# Reading a Helical Binder Against an EF-Hand Protein

The target is an EF-hand protein from the microbe Anaeramoeba flamelloides, and the sequence shown may be one domain of it. EF-hand proteins commonly bind calcium. The binder covers a mixed surface: a patch of greasy side chains on the target's helices, ringed by acidic residues and bordered by loops. The binder is a 92-residue chain of helices, and its last and longest, helix 4, makes most of the contacts. Every structure and every verdict on binding here comes from computation, not from the bench.

Target sequence: MELQDNQKAEIKEAFDLFDKDGDGKVEGSSIGTILRSLGINPTLKEIEELEQEIETNEEGILTFQSFLTKVTSRYKEKDTFEDVEKAFRTFDPEDQGWVPTDELRELLTTIGEPLTKEEVDELIKEADPEETGKIVYKKLIPKMLEKIN

Starting binder sequence: LSRRLRRYVTRFFERYGISPEYQREFEEYLDEFPEGMRRARAFGRDLLRSLPDEVGESRDDYEADLEEVMEYVDEGYRLRWRFLRYERRRRQ

Each swap below changes the binder, and each trial starts from the best design so far.

## Helix 4 over the greasy patch

**Problem.** Glu75 packs against the target's Ala87 and Thr90, while Arg88, further along helix 4, rests on its Leu17. Does the binder bind better with Glu75Phe and Arg88Glu?

Solution. No, it is predicted to be far worse, so the starting design stands. The model finds no settled placement, leaving no new contacts to read. Reversing the charge at 88 may hurt against so acidic a target, but the pair can't be separated.

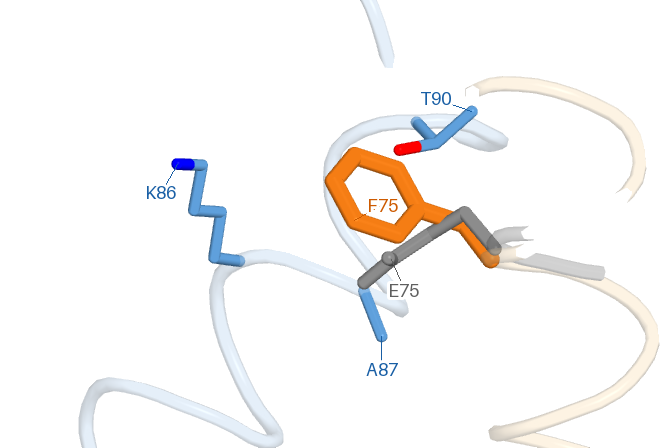
Close-up of Glu75Phe, with the old side chain gray, the new one orange, and the target's Lys86, Ala87 and Thr90 blue. Here and below, any dashes link polar atoms that lie close in one sampled model; only those that persist from model to model count as bonds in the text.

Problem. Leu79 sits on the target's Phe88, Phe91 and Leu107, and Glu75 is as before. Does binding survive Glu75Asp and Leu79Tyr intact?

Solution. No, it is predicted to weaken greatly, and neither swap is kept. Again the model can't place the binder reliably. Tyrosine's bulk and polar hydroxyl probably suit this greasy spot poorly, though Glu75Asp may share the blame.

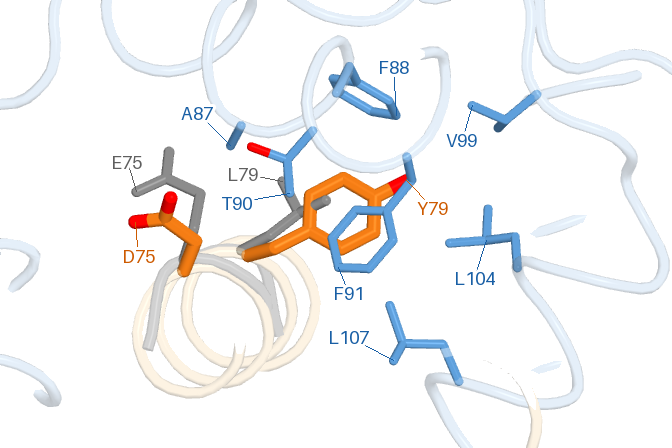
Close-up of Leu79Tyr and Glu75Asp near the target's Ala87, Phe88, Phe91 and Leu107.

Problem. Tyr72 packs on the target's Thr90 and Phe91. One turn on, Gly76 only grazes Phe91 and Leu107. Is the variant with Tyr72Leu and Gly76His predicted to improve on the best design so far?

Solution. Yes, an improvement, and both swaps are carried forward. Leu72 keeps only Thr90, but His76 hydrogen-bonds to Thr90 and packs on Phe91. The likely reason is that histidine supplies a side chain where glycine has none, although the trial doesn't isolate it.

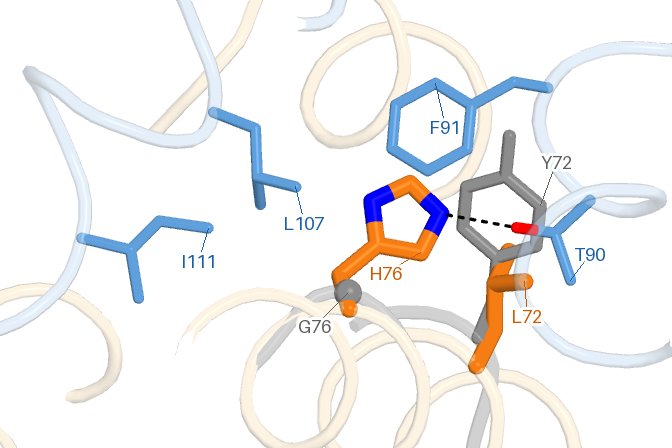
Close-up of Gly76His and Tyr72Leu beside the target's Thr90, Phe91, Leu107 and Ile111.

## Toward the end of helix 4

Problem. Met70 lies lightly against the target's Leu44. Near the chain's end, Arg89's side chain hydrogen-bonds to the backbone of Lys143. Do Met70Ile and Arg89Leu sacrifice binding strength?

Solution. No, predicted strength improves, and both swaps are kept. Yet Ile70 touches Leu44 as lightly as before, and Leu89 only skims Lys147 and Ile148. Small new contacts appear elsewhere, including Phe33 on Ile47, but the contacts don't really explain the gain.

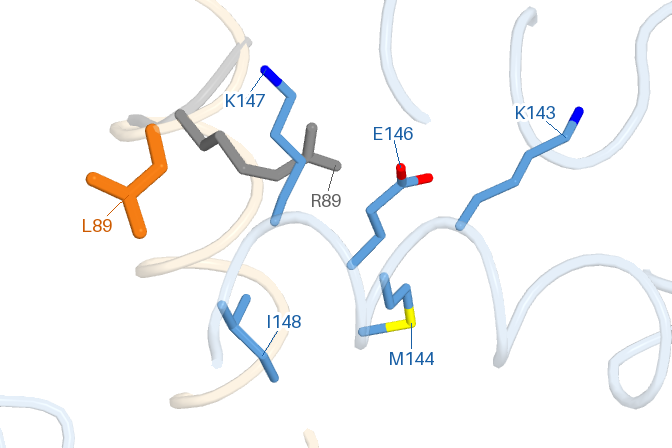
Close-up of Arg89Leu near the target's Lys143, Met144, Lys147 and Ile148.

Problem. Arg85 packs on the target's Gly39 and Ile148, and its side chain hydrogen-bonds to Ile148's backbone. Tyr86 covers Leu123, Glu126, Met144, Lys147 and Ile148, with a hydrogen bond to Glu126. Is the Arg85Asn, Tyr86Lys variant a stronger or weaker binder than the best design so far?

Solution. Much weaker, by prediction, so both residues stay as they were. Asn85 keeps only Ile148. Lys86 forms a salt bridge with Glu126 but loses Leu123 and Met144. A charged chain probably can't replace an aromatic ring over greasy residues, though the two swaps came together.

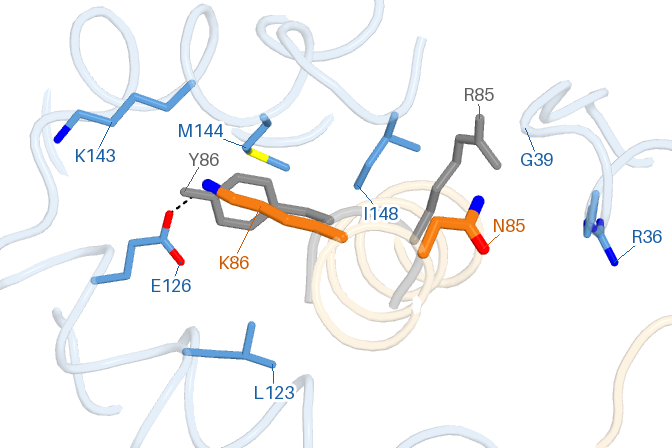
Close-up of Tyr86Lys and Arg85Asn among the target's Leu123, Glu126, Met144 and Ile148.

Problem. Two arginines make salt bridges: Arg7, in helix 1, with the target's Glu103, and Arg91, near the chain's end, with Glu122. Does the binder bind better with Arg7Glu and Arg91Tyr?

Solution. No, about the same by prediction, and the best design so far is unchanged. Glu7 finds no steady partner, while Tyr91 hydrogen-bonds to Glu122. These two salt bridges seem to add little.

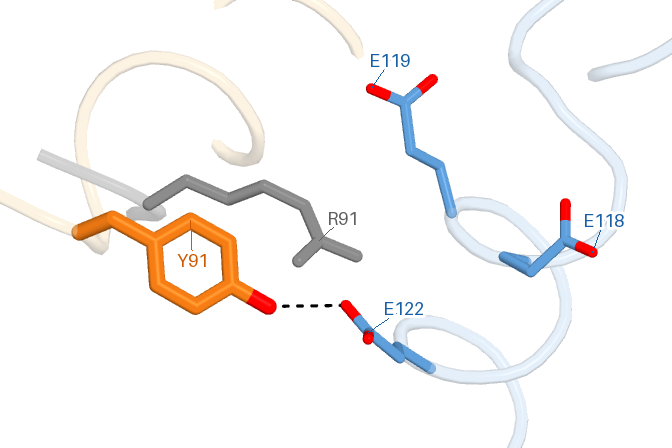
Close-up of Arg91Tyr near the target's Glu118, Glu119 and Glu122.

## The Asp79 corner

Problem. Arg82 forms a salt bridge with the target's Asp79 and packs on Asp79, Val84 and Ile148. Does binding survive Arg82Trp intact?

Solution. Yes, and it is predicted to improve, so Trp82 joins the best design so far. The new residue still hydrogen-bonds to Asp79 and holds Val84 and Ile148, while adding Asn41 and Asp83. A broad aromatic ring likely covers more of this mixed corner. As the only swap, it earns the credit.

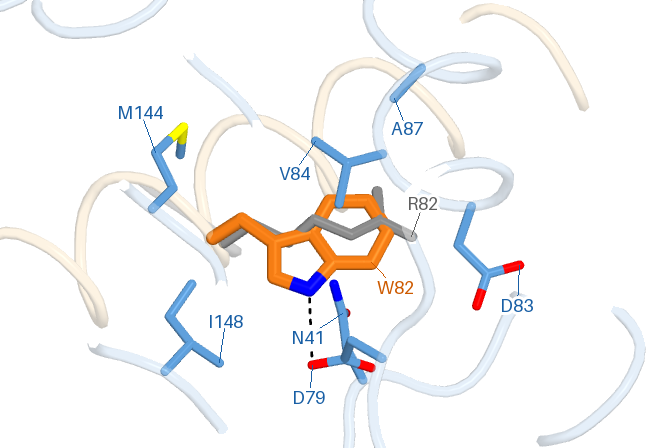
Close-up of Arg82Trp against the target's Asn41, Asp79, Asp83, Val84 and Ile148.

Problem. Arg78 holds the target's Asn41 twice, through its own backbone and through its side chain, which bonds to Asn41's backbone; it also packs on Pro42 and Thr43. Trp82 has the contacts just described. Is the variant with Arg78Leu and Trp82Asp predicted to be an improvement?

Solution. No, a large step backward, and both swaps are dropped. The model reaches no dependable placement. Aspartate at 82 would bring negative charge toward Asp79 and Asp83, a plausible cause, but losing Arg78 may matter too.

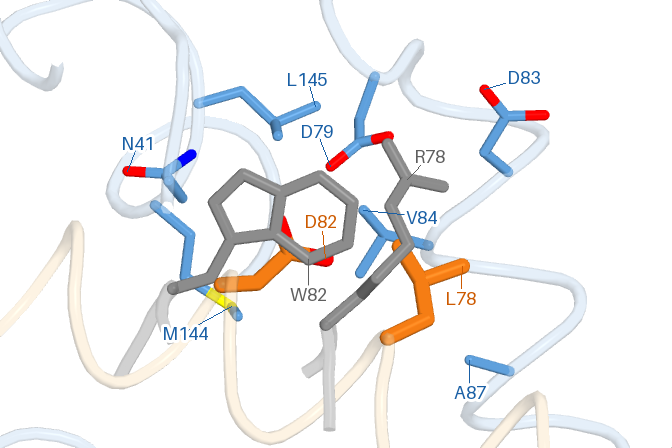
Close-up of Trp82Asp and Arg78Leu near the target's Asn41, Asp79, Asp83 and Val84.

## The Ile148 edge

Problem. Leu89 now packs on the target's Lys147 and Ile148. Does Leu89Arg sacrifice binding strength?

Solution. No, predicted strength is preserved, but without a gain Leu89 stays. Arg89 packs on Lys147 and its side chain hydrogen-bonds to that residue's backbone, giving up Ile148. A polar contact seems to make up for a greasy one.

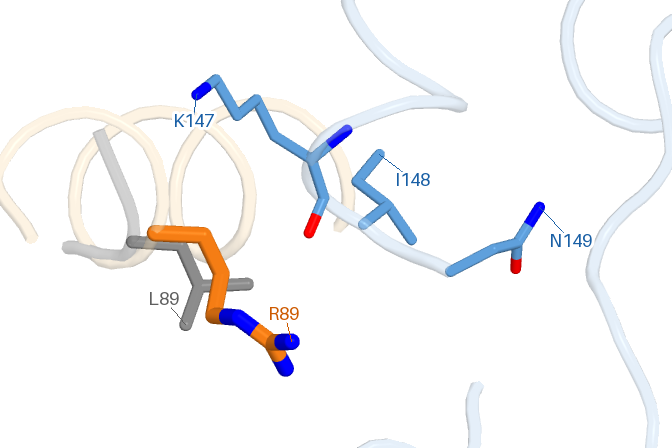
Close-up of Leu89Arg beside the target's Lys147, Ile148 and Asn149.

Problem. Glu71, near the start of helix 4, forms a salt bridge with the target's Lys86, and Leu89 is as before. Is the Glu71Gln, Leu89Met variant stronger or weaker than the best design so far?

Solution. Neither; it is predicted to be about on par, and the best design so far stays. Gln71, lacking charge, loses its partner, and Met89 keeps only Lys147. Neither contact appears to be critical.

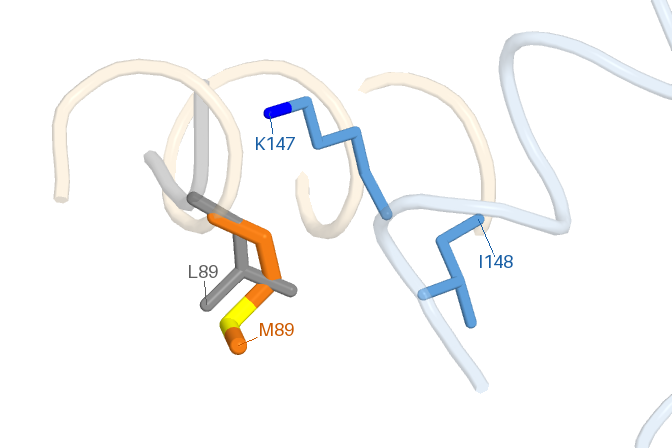
Close-up of Leu89Met near the target's Lys147 and Ile148.

## From the greasy patch to the Asn41 loop

Problem. Phe33, in a binder loop, packs on the target's Arg36. Leu79 rests on Ala87, Phe88, Phe91 and Leu107. Does the binder bind better with Phe33Trp and Leu79Phe?

Solution. No, worse by prediction, and both old residues remain. Oddly, Trp33 gains Gly32 and Ile47, and Phe79 gains Leu104. The extra bulk may fit poorly, but the contacts don't settle it.

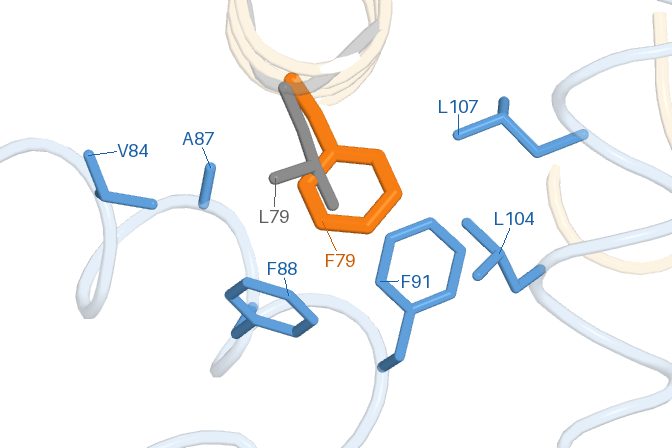
Close-up of Leu79Phe among the target's Ala87, Phe88, Phe91, Leu104 and Leu107.

Problem. His76 hydrogen-bonds to the target's Thr90 and packs on Phe91. Trp82 spans Asn41, Asp79, Asp83, Val84 and Ile148. Does binding survive His76Phe and Trp82Tyr intact?

Solution. No, it is predicted to weaken, so neither swap is kept. Phe76 gains Leu107 but loses the hydrogen bond. Tyr82 keeps its bond to Asp79 but drops Asn41 and Asp83. The smaller ring at 82 is one likely cause, though not an isolated one.

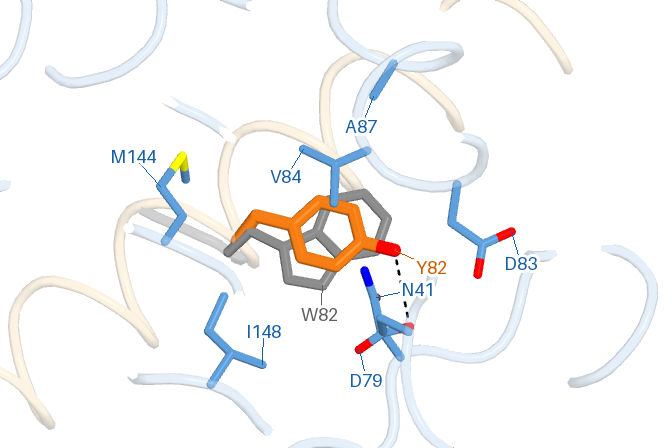
Close-up of Trp82Tyr near the target's Asn41, Asp79, Asp83, Val84 and Ile148.

Problem. Met37, in helix 3, packs on the target's Leu44, and Arg78 grips the Asn41 loop as described. Is the variant with Met37Leu and Arg78Lys predicted to improve matters?

Solution. No, a step backward, and the best design so far holds. Leu37 still packs on Leu44. Lys78 keeps its backbone's bond to Asn41 but loses the side chain's bond, along with Pro42 and Thr43. That loss is the likelier reason.

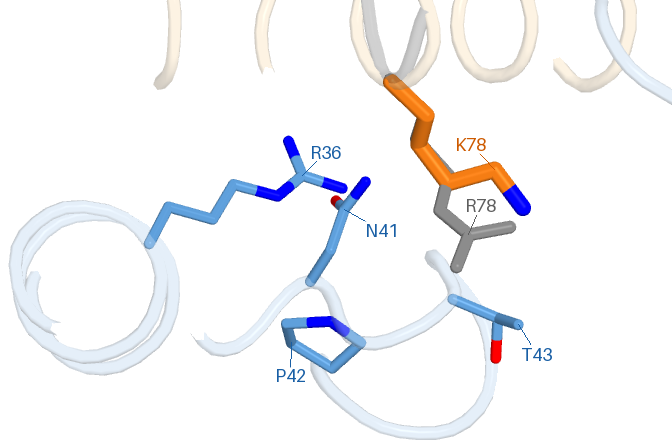
Close-up of Arg78Lys by the target's Arg36, Asn41, Pro42 and Thr43.

## The Ile111 to Leu115 loop and its acidic neighbors

Problem. Leu72 packs on the target's Thr90. Arg80's side chain hydrogen-bonds to the backbones of Ile111 and Glu113, and packs on both as well as on Leu107 and Gly112. Do Leu72Tyr, which restores the starting residue, and Arg80Asn sacrifice binding strength?

Solution. No, predicted strength improves, and both swaps are adopted. Tyr72's side chain now hydrogen-bonds to Thr90's backbone. Asn80 keeps only Ile111, by packing and a side-chain bond to its backbone. The new bond at 72 may help, but the shares are unknown.

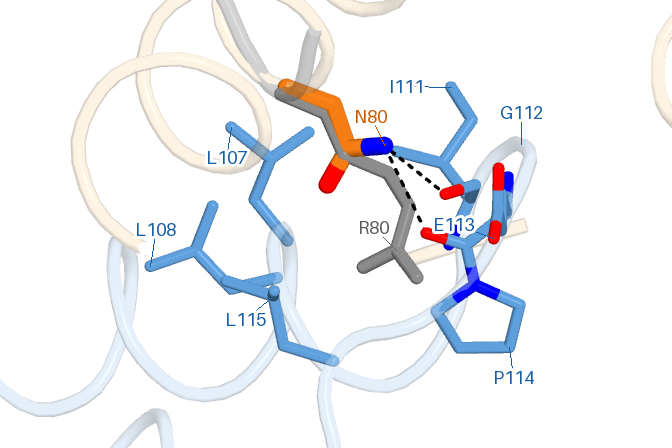
Close-up of Arg80Asn along the target's Leu107, Ile111, Gly112, Glu113 and Leu115.

Problem. Arg88 now forms a salt bridge with the target's Glu113. Is the Arg88Trp variant a stronger or weaker binder?

Solution. Neither; it is predicted to be roughly equal, so Arg88 stays. Trp88 makes no steady contact, which suggests that this salt bridge contributes little.

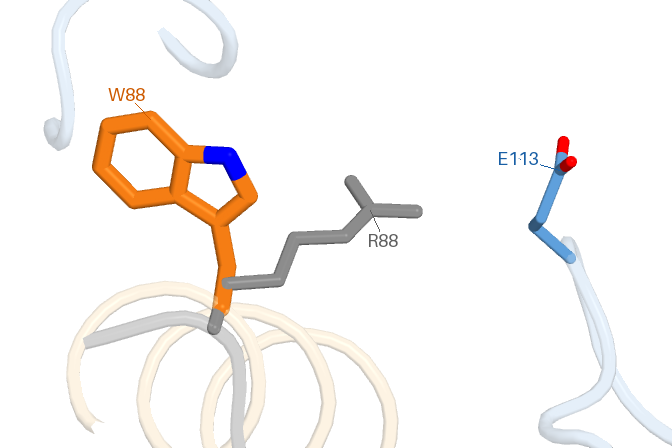
Close-up of Arg88Trp near the target's Glu113.

Problem. Arg3, in helix 1, meets the target's Glu106 through a backbone hydrogen bond and a salt bridge. Glu87 packs on Leu115 and Glu119, its charge close to Glu119's like charge. Does the binder bind better with Arg3Lys and Glu87Phe?

Solution. No, worse by prediction, and both are rejected. Lys3 keeps the backbone bond but not the salt bridge. Phe87 adds Glu122 to its contacts; a greasy ring among acids is perhaps poorly matched, even where it relieves repulsion.

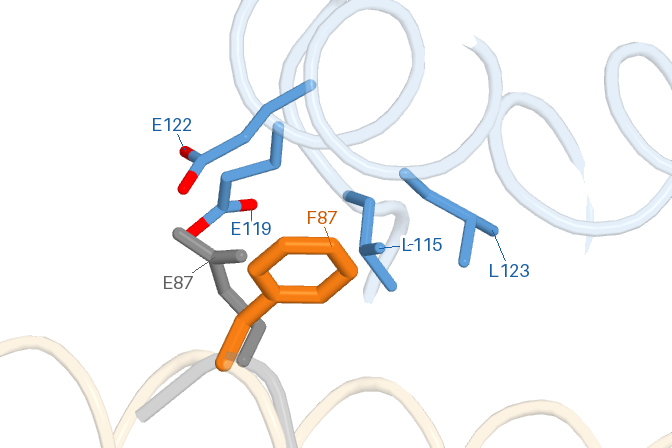
Close-up of Glu87Phe near the target's Leu115, Glu119, Glu122 and Leu123.

## Helix 4 from the patch to the edge

Problem. Trp82 has its usual five contacts, and Leu89 packs on the target's Ile148. Does binding survive Trp82Tyr and Leu89Arg intact?

Solution. No, it is predicted to weaken, and both swaps are set aside. Tyr82 keeps the bond to Asp79 but loses Asp83. Arg89 again bonds to Lys147's backbone. Since Leu89Arg alone made little difference earlier, the smaller ring at 82 is the likelier culprit.

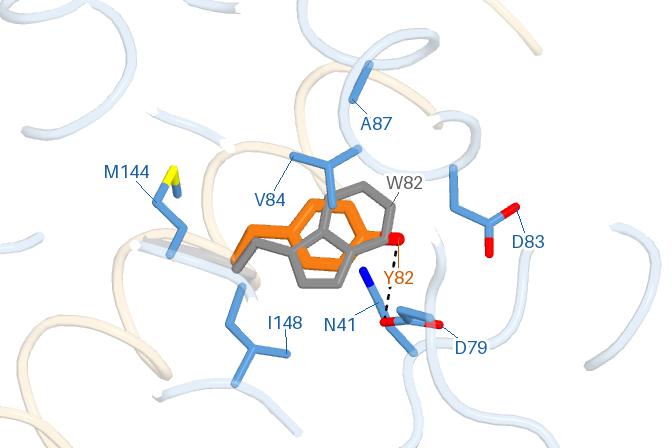
Close-up of Trp82Tyr by the target's Asn41, Asp79, Asp83, Val84 and Ile148.

Problem. Leu79 still packs on the target's Ala87, Phe88, Phe91 and Leu107, and Leu89 on Ile148. Is the variant with Leu79Tyr and Leu89Asp predicted to be an improvement?

Solution. No, a large step backward, and neither swap is kept. The model loses any firm placement. Tyrosine's polar group may again be unwelcome in the greasy patch, though Asp89 could contribute.

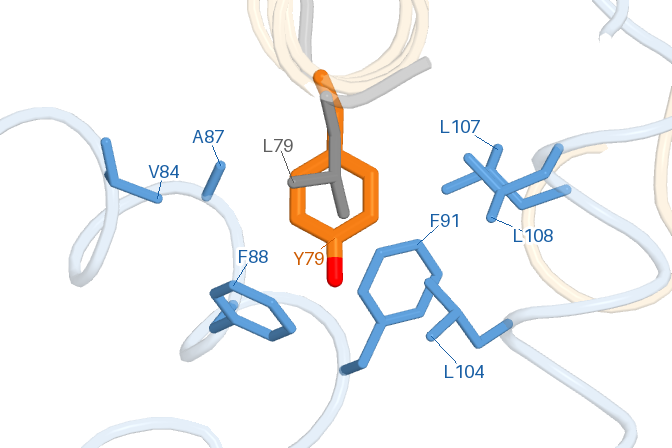
Close-up of Leu79Tyr among the target's Phe88, Phe91, Leu104, Leu107 and Leu108.

The overall best is therefore the design that adopted Leu72Tyr and Arg80Asn. It differs from the start by Met70Ile, Gly76His, Arg80Asn, Arg82Trp and Arg89Leu, and is predicted to bind far better. Whether it truly binds is unknown.

Final binder sequence: LSRRLRRYVTRFFERYGISPEYQREFEEYLDEFPEGMRRARAFGRDLLRSLPDEVGESRDDYEADLEEVIEYVDEHYRLNWWFLRYERLRRQ

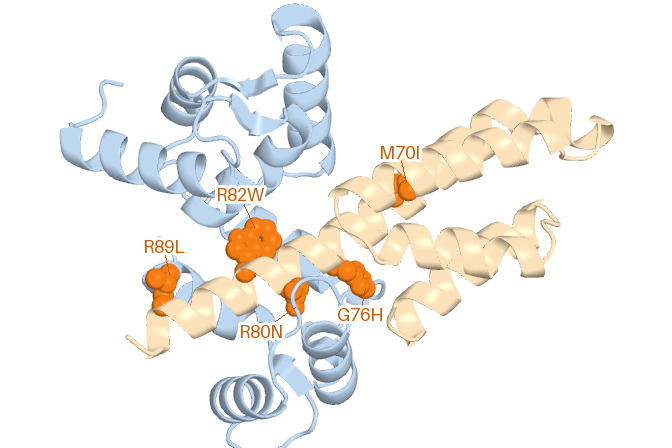
The whole final complex, target pale blue and binder pale orange, with side chains that differ from the start as orange spheres.

## What this target wants from a binder

The predictions favor a long helix with a greasy face. Position 79 wants leucine: tyrosine appears in two badly failing pairs and phenylalanine in a milder one. Phe83, never varied, packs deep in the same patch. Position 86 seems to want an aromatic residue that can also reach Glu126.

Position 82 gives the clearest lesson. Tryptophan beats arginine on its own, combining broad cover with a hydrogen bond to Asp79. Tyrosine appears only in weaker pairs, and aspartate, facing acidic neighbors, in a much weaker one. Nearby, arginine at 78 looks worth keeping for its grip on the Asn41 loop.

Other positions are less certain. Histidine at 76 and asparagine at 80 arrived in improving pairs, so their own shares are unknown. Position 72 appears in improving pairs as both leucine and tyrosine. Position 89 tolerates leucine or arginine, and probably methionine.

Salt bridges at the rim, such as those of Arg88 and Arg91, seem dispensable, but adding negative charge there is a risk against so acidic a surface. The predictions advise against polar groups or extra bulk at 79, a smaller or acidic residue at 82, and trading an aromatic ring for a charge at 86.